# An antibody interface on the acetylase RimI

A phenylalanine on one helix of the target is the most distinctive residue of this site, since both chains of the starting antibody converge on its ring. The target is the ribosomal protein S18 acetylase RimI from Cohaesibacter, possibly a single domain of it, and the binder is an antibody Fv. All structures and binding outcomes described here are computed, and none is measured.

Target sequence: MSYRLRSATLSDFEALVHLSVLSFSSGLSGAYAPDLIEQSVPFISQVSKPLIQSGQLYVAEADDDLLVGAGGWSRDYHGLPSVAGVGHIRQFVVHPDWMRHGIGRALFDRCLNAAPDIVQFDCQASLSGMSFYHSLGFEAVCEDEVELPNGIIFPTYLMRYCRPADR

Starting design: VH: QVQLQQSGAELVRPGTSVKMSCKAAGYTIDVLFMGWIKQRPGHGLEWIGDIYIGTRLTNYNEKFKVKATLTADTSSVTAYMQLSSLTSEDSAIYYCTRGLPNVASYWGQGTLVTVSA VL: DIVMTQSPSSLAMSVGQKVTLSCKSSQSLYNSLTDDDQVAWYQQKPGQSPKMLVYFVDLRHSGVPDRFIGSGSGTDFTLTISSVQAEDLADYFCQQMFRTPTTFGAGTKLELK

Numbering is sequential along each chain. Binder residues are marked heavy-chain or light-chain, and unmarked residues belong to the target. Each trial is compared with the template, meaning the best design so far, which at first is the starting design.

## The helices around Phe13 and Lys49

Trial 1 combines heavy-chain p.Arg98Asn with light-chain p.Asp58Asn, and predicted affinity stands about level with that of the template. Heavy-chain Arg98 forms a salt bridge with Glu14, whereas the asparagine finds no lasting partner. Light-chain position 58 trades its salt bridge with Lys49 for a hydrogen bond to the same residue. Elsewhere, heavy-chain Thr55 comes to rest on Glu38, while heavy-chain Thr58 loses its backbone hydrogen bond there. Neither salt bridge appears essential, and the template stays as it is.

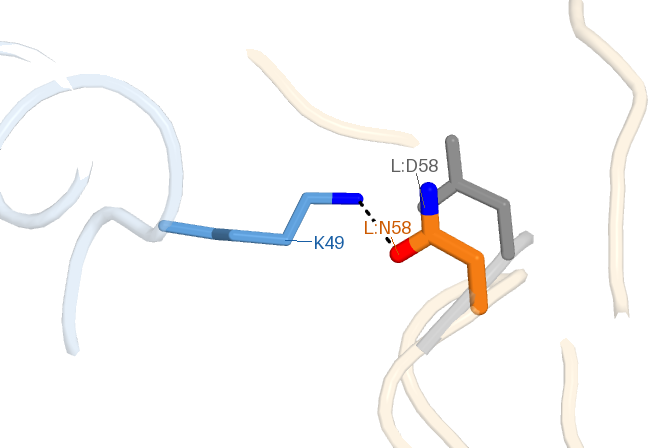
Light-chain p.Asp58Asn beside target Lys49, with the old side chain in gray, the new one in orange and the target in blue. Throughout, dashed lines are the polar contacts of just the one model drawn; only those that persist from model to model count as bonds in the text.

Trial 2 pairs heavy-chain p.Ile29Leu with light-chain p.Tyr55Glu, and the computed effect on binding is strongly unfavorable. The isoleucine only grazes His18, and the leucine has no consistent contact. Light-chain Tyr55, a framework residue, lies against Phe13, but the glutamate instead forms a salt bridge with Lys49. The binder shifts, gaining contacts at Phe43, His78 and Gly79 while light-chain Phe56 leaves Phe13 and light-chain Thr34 leaves Val47. A new ion pair is probably poor compensation for aromatic packing on Phe13, although neither change is tested alone.

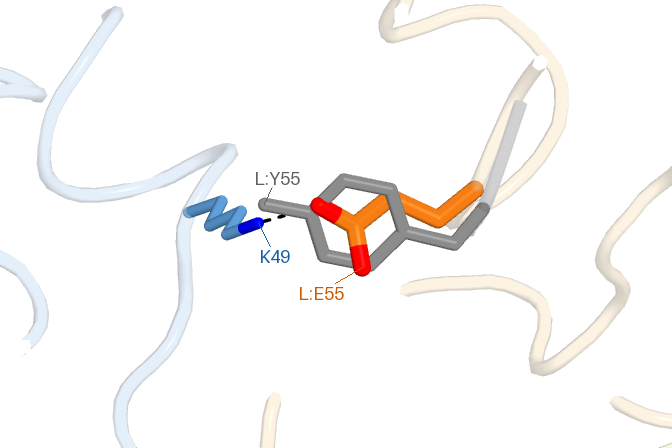
Light-chain p.Tyr55Glu near target Lys49, with the old binder laid onto the new pose.

Carrying heavy-chain p.Val31Asn and p.Arg56Gly in trial 3, the binder forms a predicted interaction that roughly matches that of the template. Heavy-chain position 31 moves from a faint contact with His18 to an equally faint one with Leu22. Heavy-chain position 56 has no stable partner as either arginine or glycine. Both lie at the margin of this pose, which may explain the tolerance, and neither change is kept.

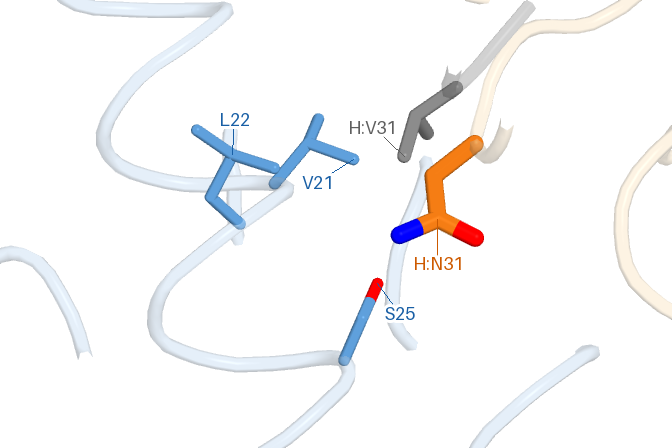
Heavy-chain p.Val31Asn near target Val21, Leu22 and Ser25, with the old binder laid onto the new pose.

## The Gln46 to Ser48 loop and its surroundings

Trial 4 introduces light-chain p.Asp36Tyr and p.Asp58Ser, and predicted affinity falls far below that of the template. Beforehand, light-chain Asp36 sits loosely by Val47, Lys49 and Pro50, and light-chain Asp58 pairs with Lys49. The variant cannot be placed reliably, so its contacts are unknown. Since light-chain position 58 tolerates loss of its charge in trial 1, plausible causes are the bulk of the tyrosine or the removal of both carboxylates near Lys49 at once.

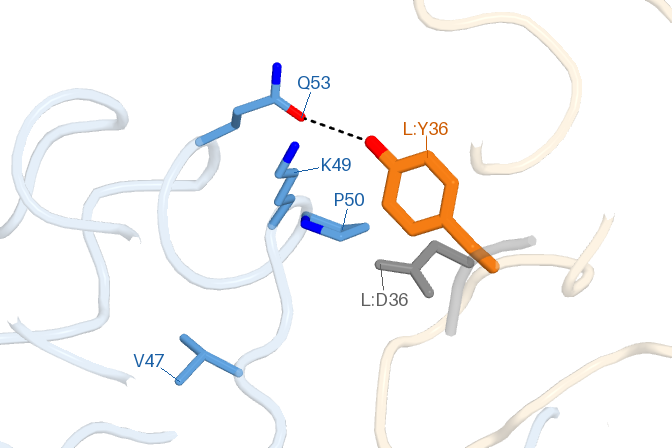
Light-chain p.Asp36Tyr with target Val47, Lys49, Pro50 and Gln53.

In trial 5, light-chain p.Thr34Asp alone has a strongly unfavorable computed effect on binding. The threonine, in CDR-L1, nestles against Gln46, Val47 and Ser48 and makes a backbone hydrogen bond to Ser48. With aspartate, no dependable pose emerges. A carboxylate is costly to strip of water, and this stretch of the target offers no positive charge in return, so the position probably needs an uncharged side chain.

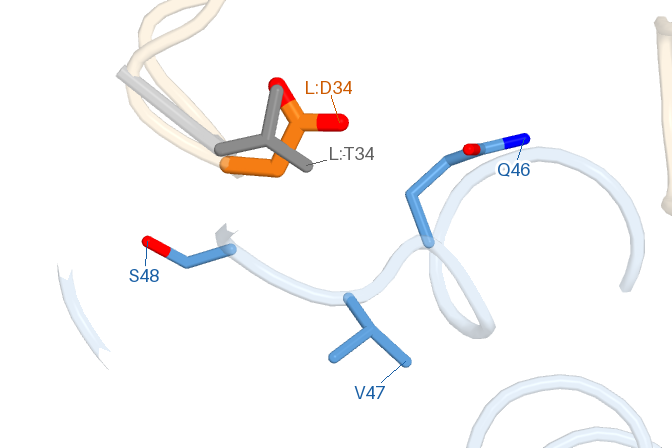
Light-chain p.Thr34Asp against target Gln46, Val47 and Ser48.

With light-chain p.Asp35Phe in trial 6, the modelled interaction is far weaker than that of the template. The aspartate forms a salt bridge with Arg90, on a strand of the target, and the phenylalanine variant has no trustworthy pose. The ring cannot balance the arginine's charge and also needs more room, so either property could account for the loss.

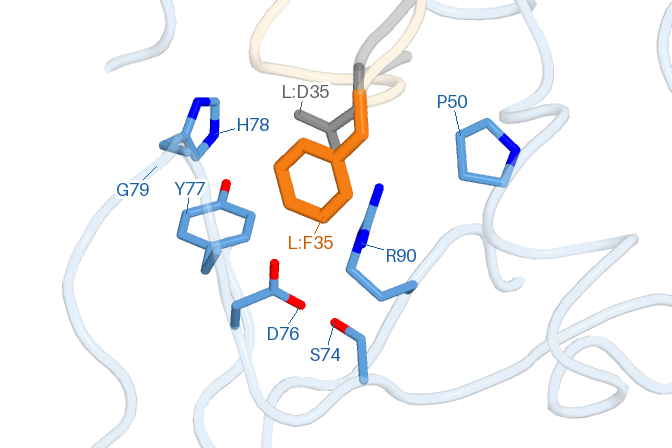
Light-chain p.Asp35Phe among target residues including Tyr77, His78 and Arg90.

Trial 7 joins heavy-chain p.Phe33Trp to light-chain p.Leu59Tyr, and predicted affinity stands below that of the template. Heavy-chain Phe33 spans Val21 and Pro42, but tryptophan retains only Pro42. Light-chain Leu59 covers Leu10 and Phe13, whereas tyrosine lies against Lys49 and Gln53 and hydrogen-bonds to the latter. The pose moves, adding hydrogen bonds to His78 and Ser48, but heavy-chain Tyr52 leaves Val21 and the polar links to Glu14 and Glu38 break. The larger rings seem to pull the binder off its hydrophobic contacts, though their separate shares are unknown.

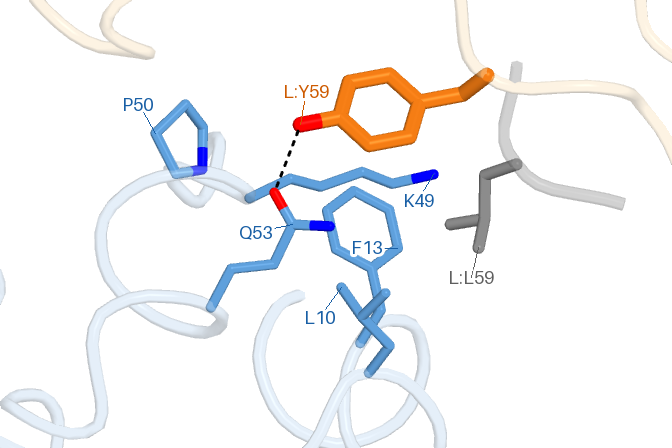
Light-chain p.Leu59Tyr with target Leu10, Phe13, Lys49, Pro50 and Gln53.

Trial 8 tests heavy-chain p.Leu32Gln together with light-chain p.Thr34Asp, and the computed effect is strongly unfavorable. The leucine has no regular contact with the target, while the threonine holds the loop from Gln46 to Ser48. Again the variant yields no reliable pose. The aspartate suffices for such a loss in trial 5, so all that can be said of the glutamine is that it brings no rescue.

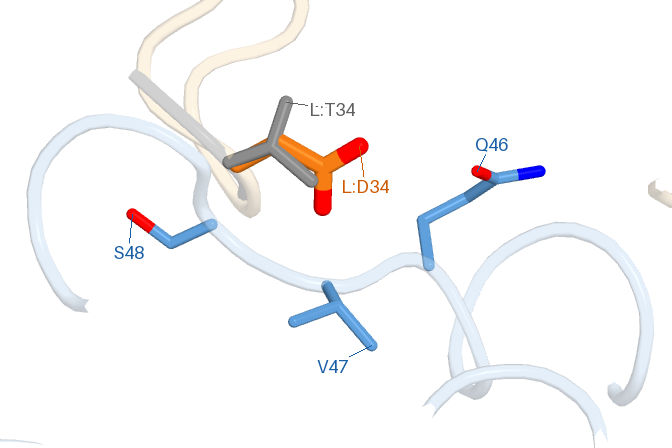
Light-chain p.Thr34Asp beside target Gln46, Val47 and Ser48.

Carrying heavy-chain p.Leu57Met and light-chain p.Thr34Val in trial 9, the binder forms a far stronger predicted interaction than the template does. The methionine, in CDR-H2, keeps the leucine's contact with Glu38 and extends to Val41. The valine preserves the threonine's packing from Gln46 to Ser48 and its backbone hydrogen bond. Valine has nearly the shape of threonine without the hydroxyl, which, taken with the aspartate result, suggests that a compact, neutral, branched side chain suits this spot.

Around these changes, light-chain Asp36 gains a salt bridge with Lys49, light-chain Gln38 a hydrogen bond to Gln46, and light-chain Thr100 a backbone hydrogen bond to Asn150. Heavy-chain Thr58 gives up its bond to Glu38. The gain cannot be divided between the two changes, and both enter the template.

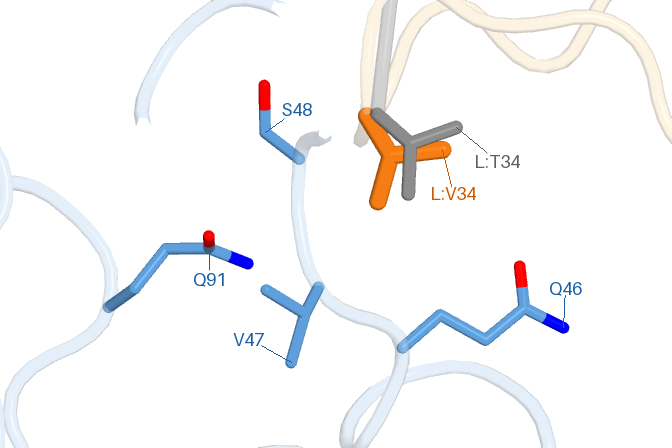
Light-chain p.Thr34Val with target Gln46, Val47, Ser48 and Gln91.

## CDR-H3 and the helical face

Trial 10 makes the single change heavy-chain p.Asn102Phe, and predicted affinity stands above that of the template. The asparagine only skims Phe43, while the phenylalanine settles against both Pro42 and Phe43. Proline and phenylalanine offer nonpolar ring surfaces, which an aromatic side chain probably covers better than a short amide can. Although light-chain Arg99 loosens from Pro149, the improvement holds and the change is carried forward.

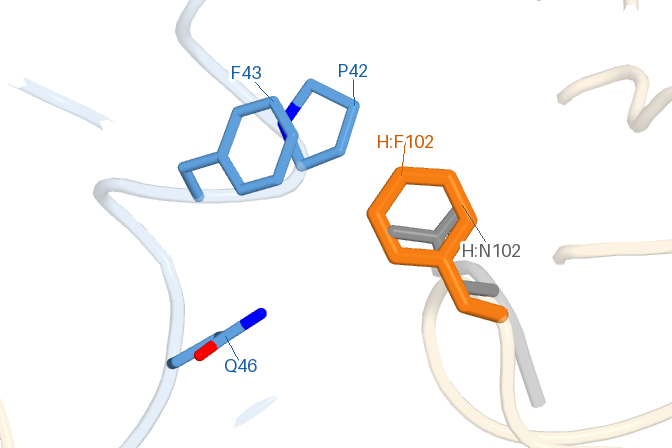
Heavy-chain p.Asn102Phe with target Pro42, Phe43 and Gln46.

Trial 11 combines heavy-chain p.Arg98Ala and p.Leu100Met, and the computed effect on binding is favorable. The alanine gives up the arginine's salt bridge with Glu14 and makes no lasting contact of its own. The methionine rests on Phe13, Glu14 and Val17, just as the leucine does. These contacts do not explain the gain, although they agree with trial 1 that the Glu14 salt bridge is dispensable. Both changes join the template.

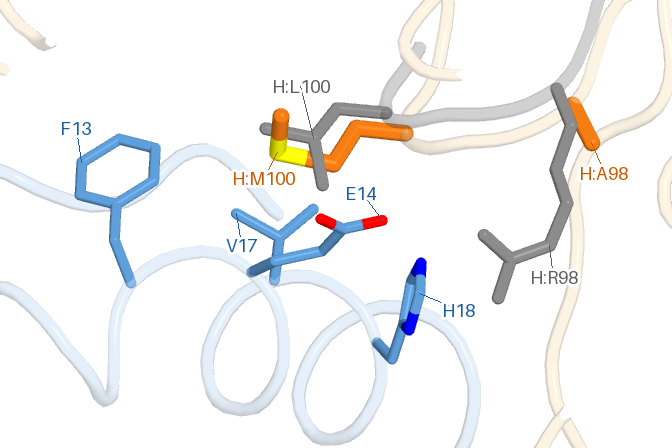
Heavy-chain p.Leu100Met and p.Arg98Ala near target Phe13, Glu14, Val17 and His18.

With heavy-chain p.Thr55Phe and p.Met100Leu in trial 12, the modelled interaction approximately matches that of the template. The threonine scarcely reaches Ser25, whereas the phenylalanine spreads over Leu22, Ser25 and Ser26. The restored leucine keeps Phe13, Glu14 and Val17 and adds His18. Broader contact thus brings no evident benefit, and the template is unchanged. Leucine and methionine may be interchangeable here, unless the two changes offset each other.

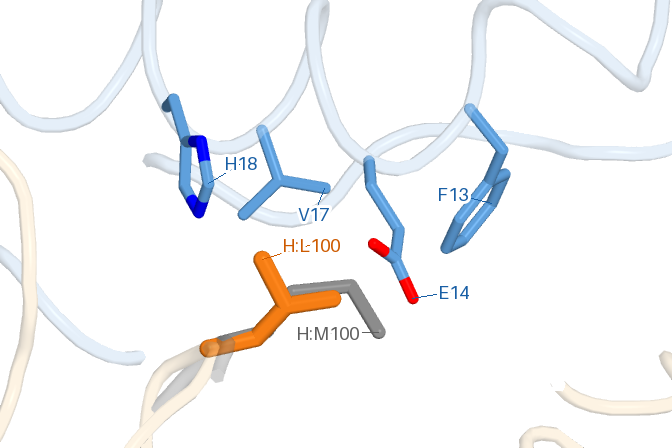
Heavy-chain p.Met100Leu with target Phe13, Glu14, Val17 and His18.

## The edges at Pro149 and His18

Trial 13 introduces light-chain p.Phe98Tyr and p.Arg99Gln in CDR-L3, and predicted affinity stays about level with that of the template. Either aromatic ring lies on Pro149. The arginine by now only brushes Pro149 and Asn150, and the glutamine does likewise while also grazing Phe43. The shared ring seems to supply the useful contact, with little asked of its neighbor. Neither change is retained.

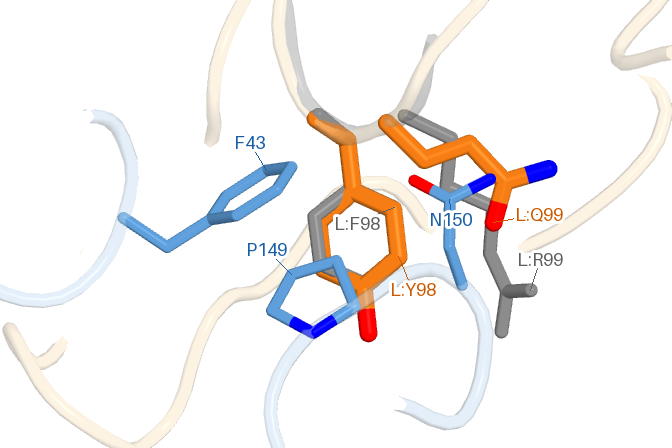
Light-chain p.Phe98Tyr and p.Arg99Gln near target Phe43, Pro149 and Asn150.

Trial 14 applies heavy-chain p.Val31Asn alone, and the computed effect on binding is essentially null. In the present template, the valine lies against His18 and Leu22 and makes a backbone hydrogen bond to His18. Asparagine reduces all this to a light touch on both residues. These contacts apparently contribute little, in keeping with trial 3, and the valine stays.

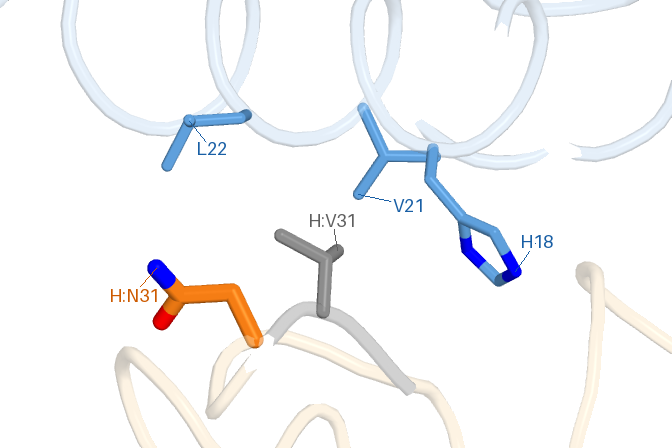
Heavy-chain p.Val31Asn beside target His18, Val21 and Leu22.

Carrying heavy-chain p.Tyr52Phe in trial 15, the binder forms a predicted interaction much like that of the template. Both side chains sit against Val21 and Ser25. The ring presumably does the work, since removing the hydroxyl alters neither contact, and the template keeps its tyrosine.

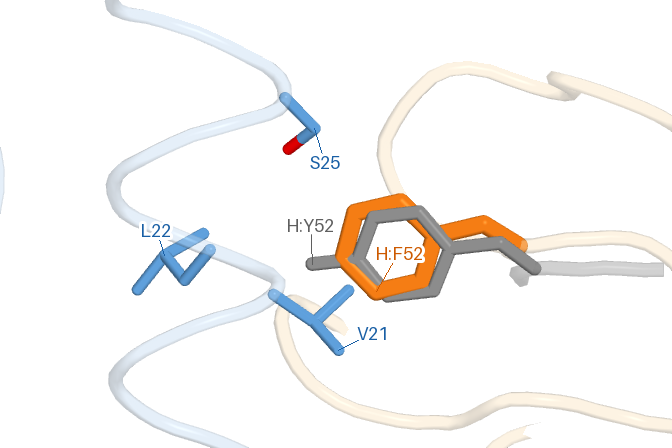
Heavy-chain p.Tyr52Phe with target Val21, Leu22 and Ser25.

Trial 16 pairs heavy-chain p.Tyr27Pro with p.Val31Leu, and predicted affinity stands about level with that of the template. The tyrosine has only a glancing contact with His18, which proline lacks. Leucine reproduces the valine's packing on His18 and Leu22 along with the backbone hydrogen bond. This edge of CDR-H1 appears permissive, and neither change is adopted.

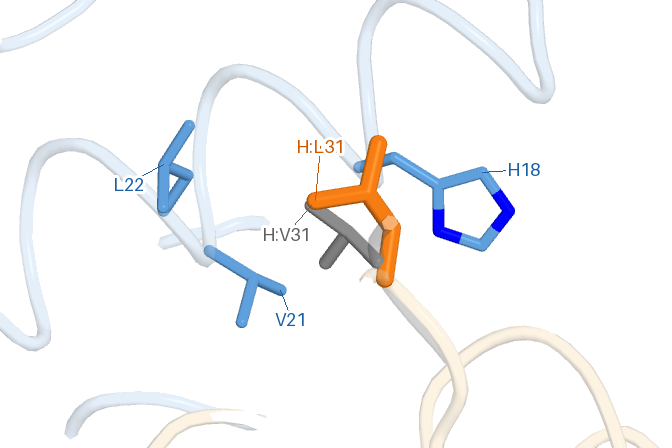
Heavy-chain p.Val31Leu with target His18, Val21 and Leu22.

## The assembled interface

The best design overall is the template established in trial 11. It carries heavy-chain p.Leu57Met, p.Arg98Ala, p.Leu100Met and p.Asn102Phe, with light-chain p.Thr34Val. Its interface is modelled with confidence, and its predicted binding is far stronger than that of the starting design.

Final design: VH: QVQLQQSGAELVRPGTSVKMSCKAAGYTIDVLFMGWIKQRPGHGLEWIGDIYIGTRMTNYNEKFKVKATLTADTSSVTAYMQLSSLTSEDSAIYYCTAGMPFVASYWGQGTLVTVSA VL: DIVMTQSPSSLAMSVGQKVTLSCKSSQSLYNSLVDDDQVAWYQQKPGQSPKMLVYFVDLRHSGVPDRFIGSGSGTDFTLTISSVQAEDLADYFCQQMFRTPTTFGAGTKLELK

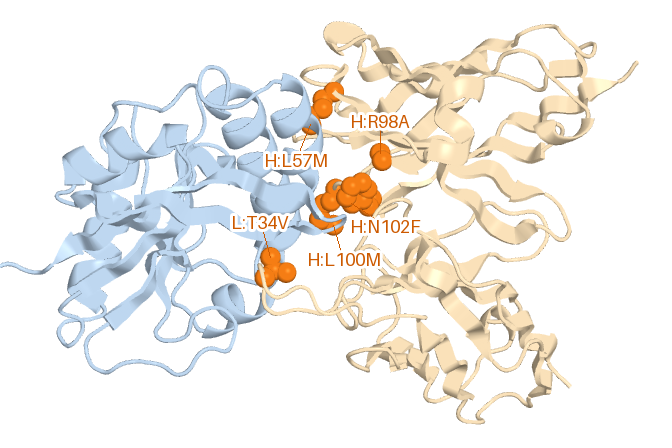
The whole final complex, with the target in pale blue, the binder in pale orange and the side chains that differ from the start as orange spheres.

The predictions favor nonpolar cover on the target's helices. Phe13 takes light-chain Tyr55, Phe56 and Leu59, together with methionine or perhaps leucine at heavy-chain position 100. Val21 and Pro42 take heavy-chain Phe33, with an aromatic ring at heavy-chain position 52 also on Val21. Phenylalanine at heavy-chain position 102, against Pro42 and Phe43, is the one improvement traced to a single change, while heavy-chain Met57 reaches Val41 as part of a favorable pair.

On the loops and strands, the predictions favor a compact, uncharged residue such as valine at light-chain position 34 and an aspartate at light-chain position 35 facing Arg90. The best design also keeps light-chain Asp36 and Asp58 near Lys49 and an aromatic ring at light-chain position 98 on Pro149. The Glu14 salt bridge appears optional, and heavy-chain position 31 and light-chain position 99 tolerate variation.

The clearest things to avoid are aspartate at light-chain position 34 and phenylalanine at light-chain position 35. On the weaker evidence of paired changes, the predictions also discourage glutamate at light-chain position 55, removing both acids beside Lys49, and larger rings at heavy-chain position 33 and light-chain position 59.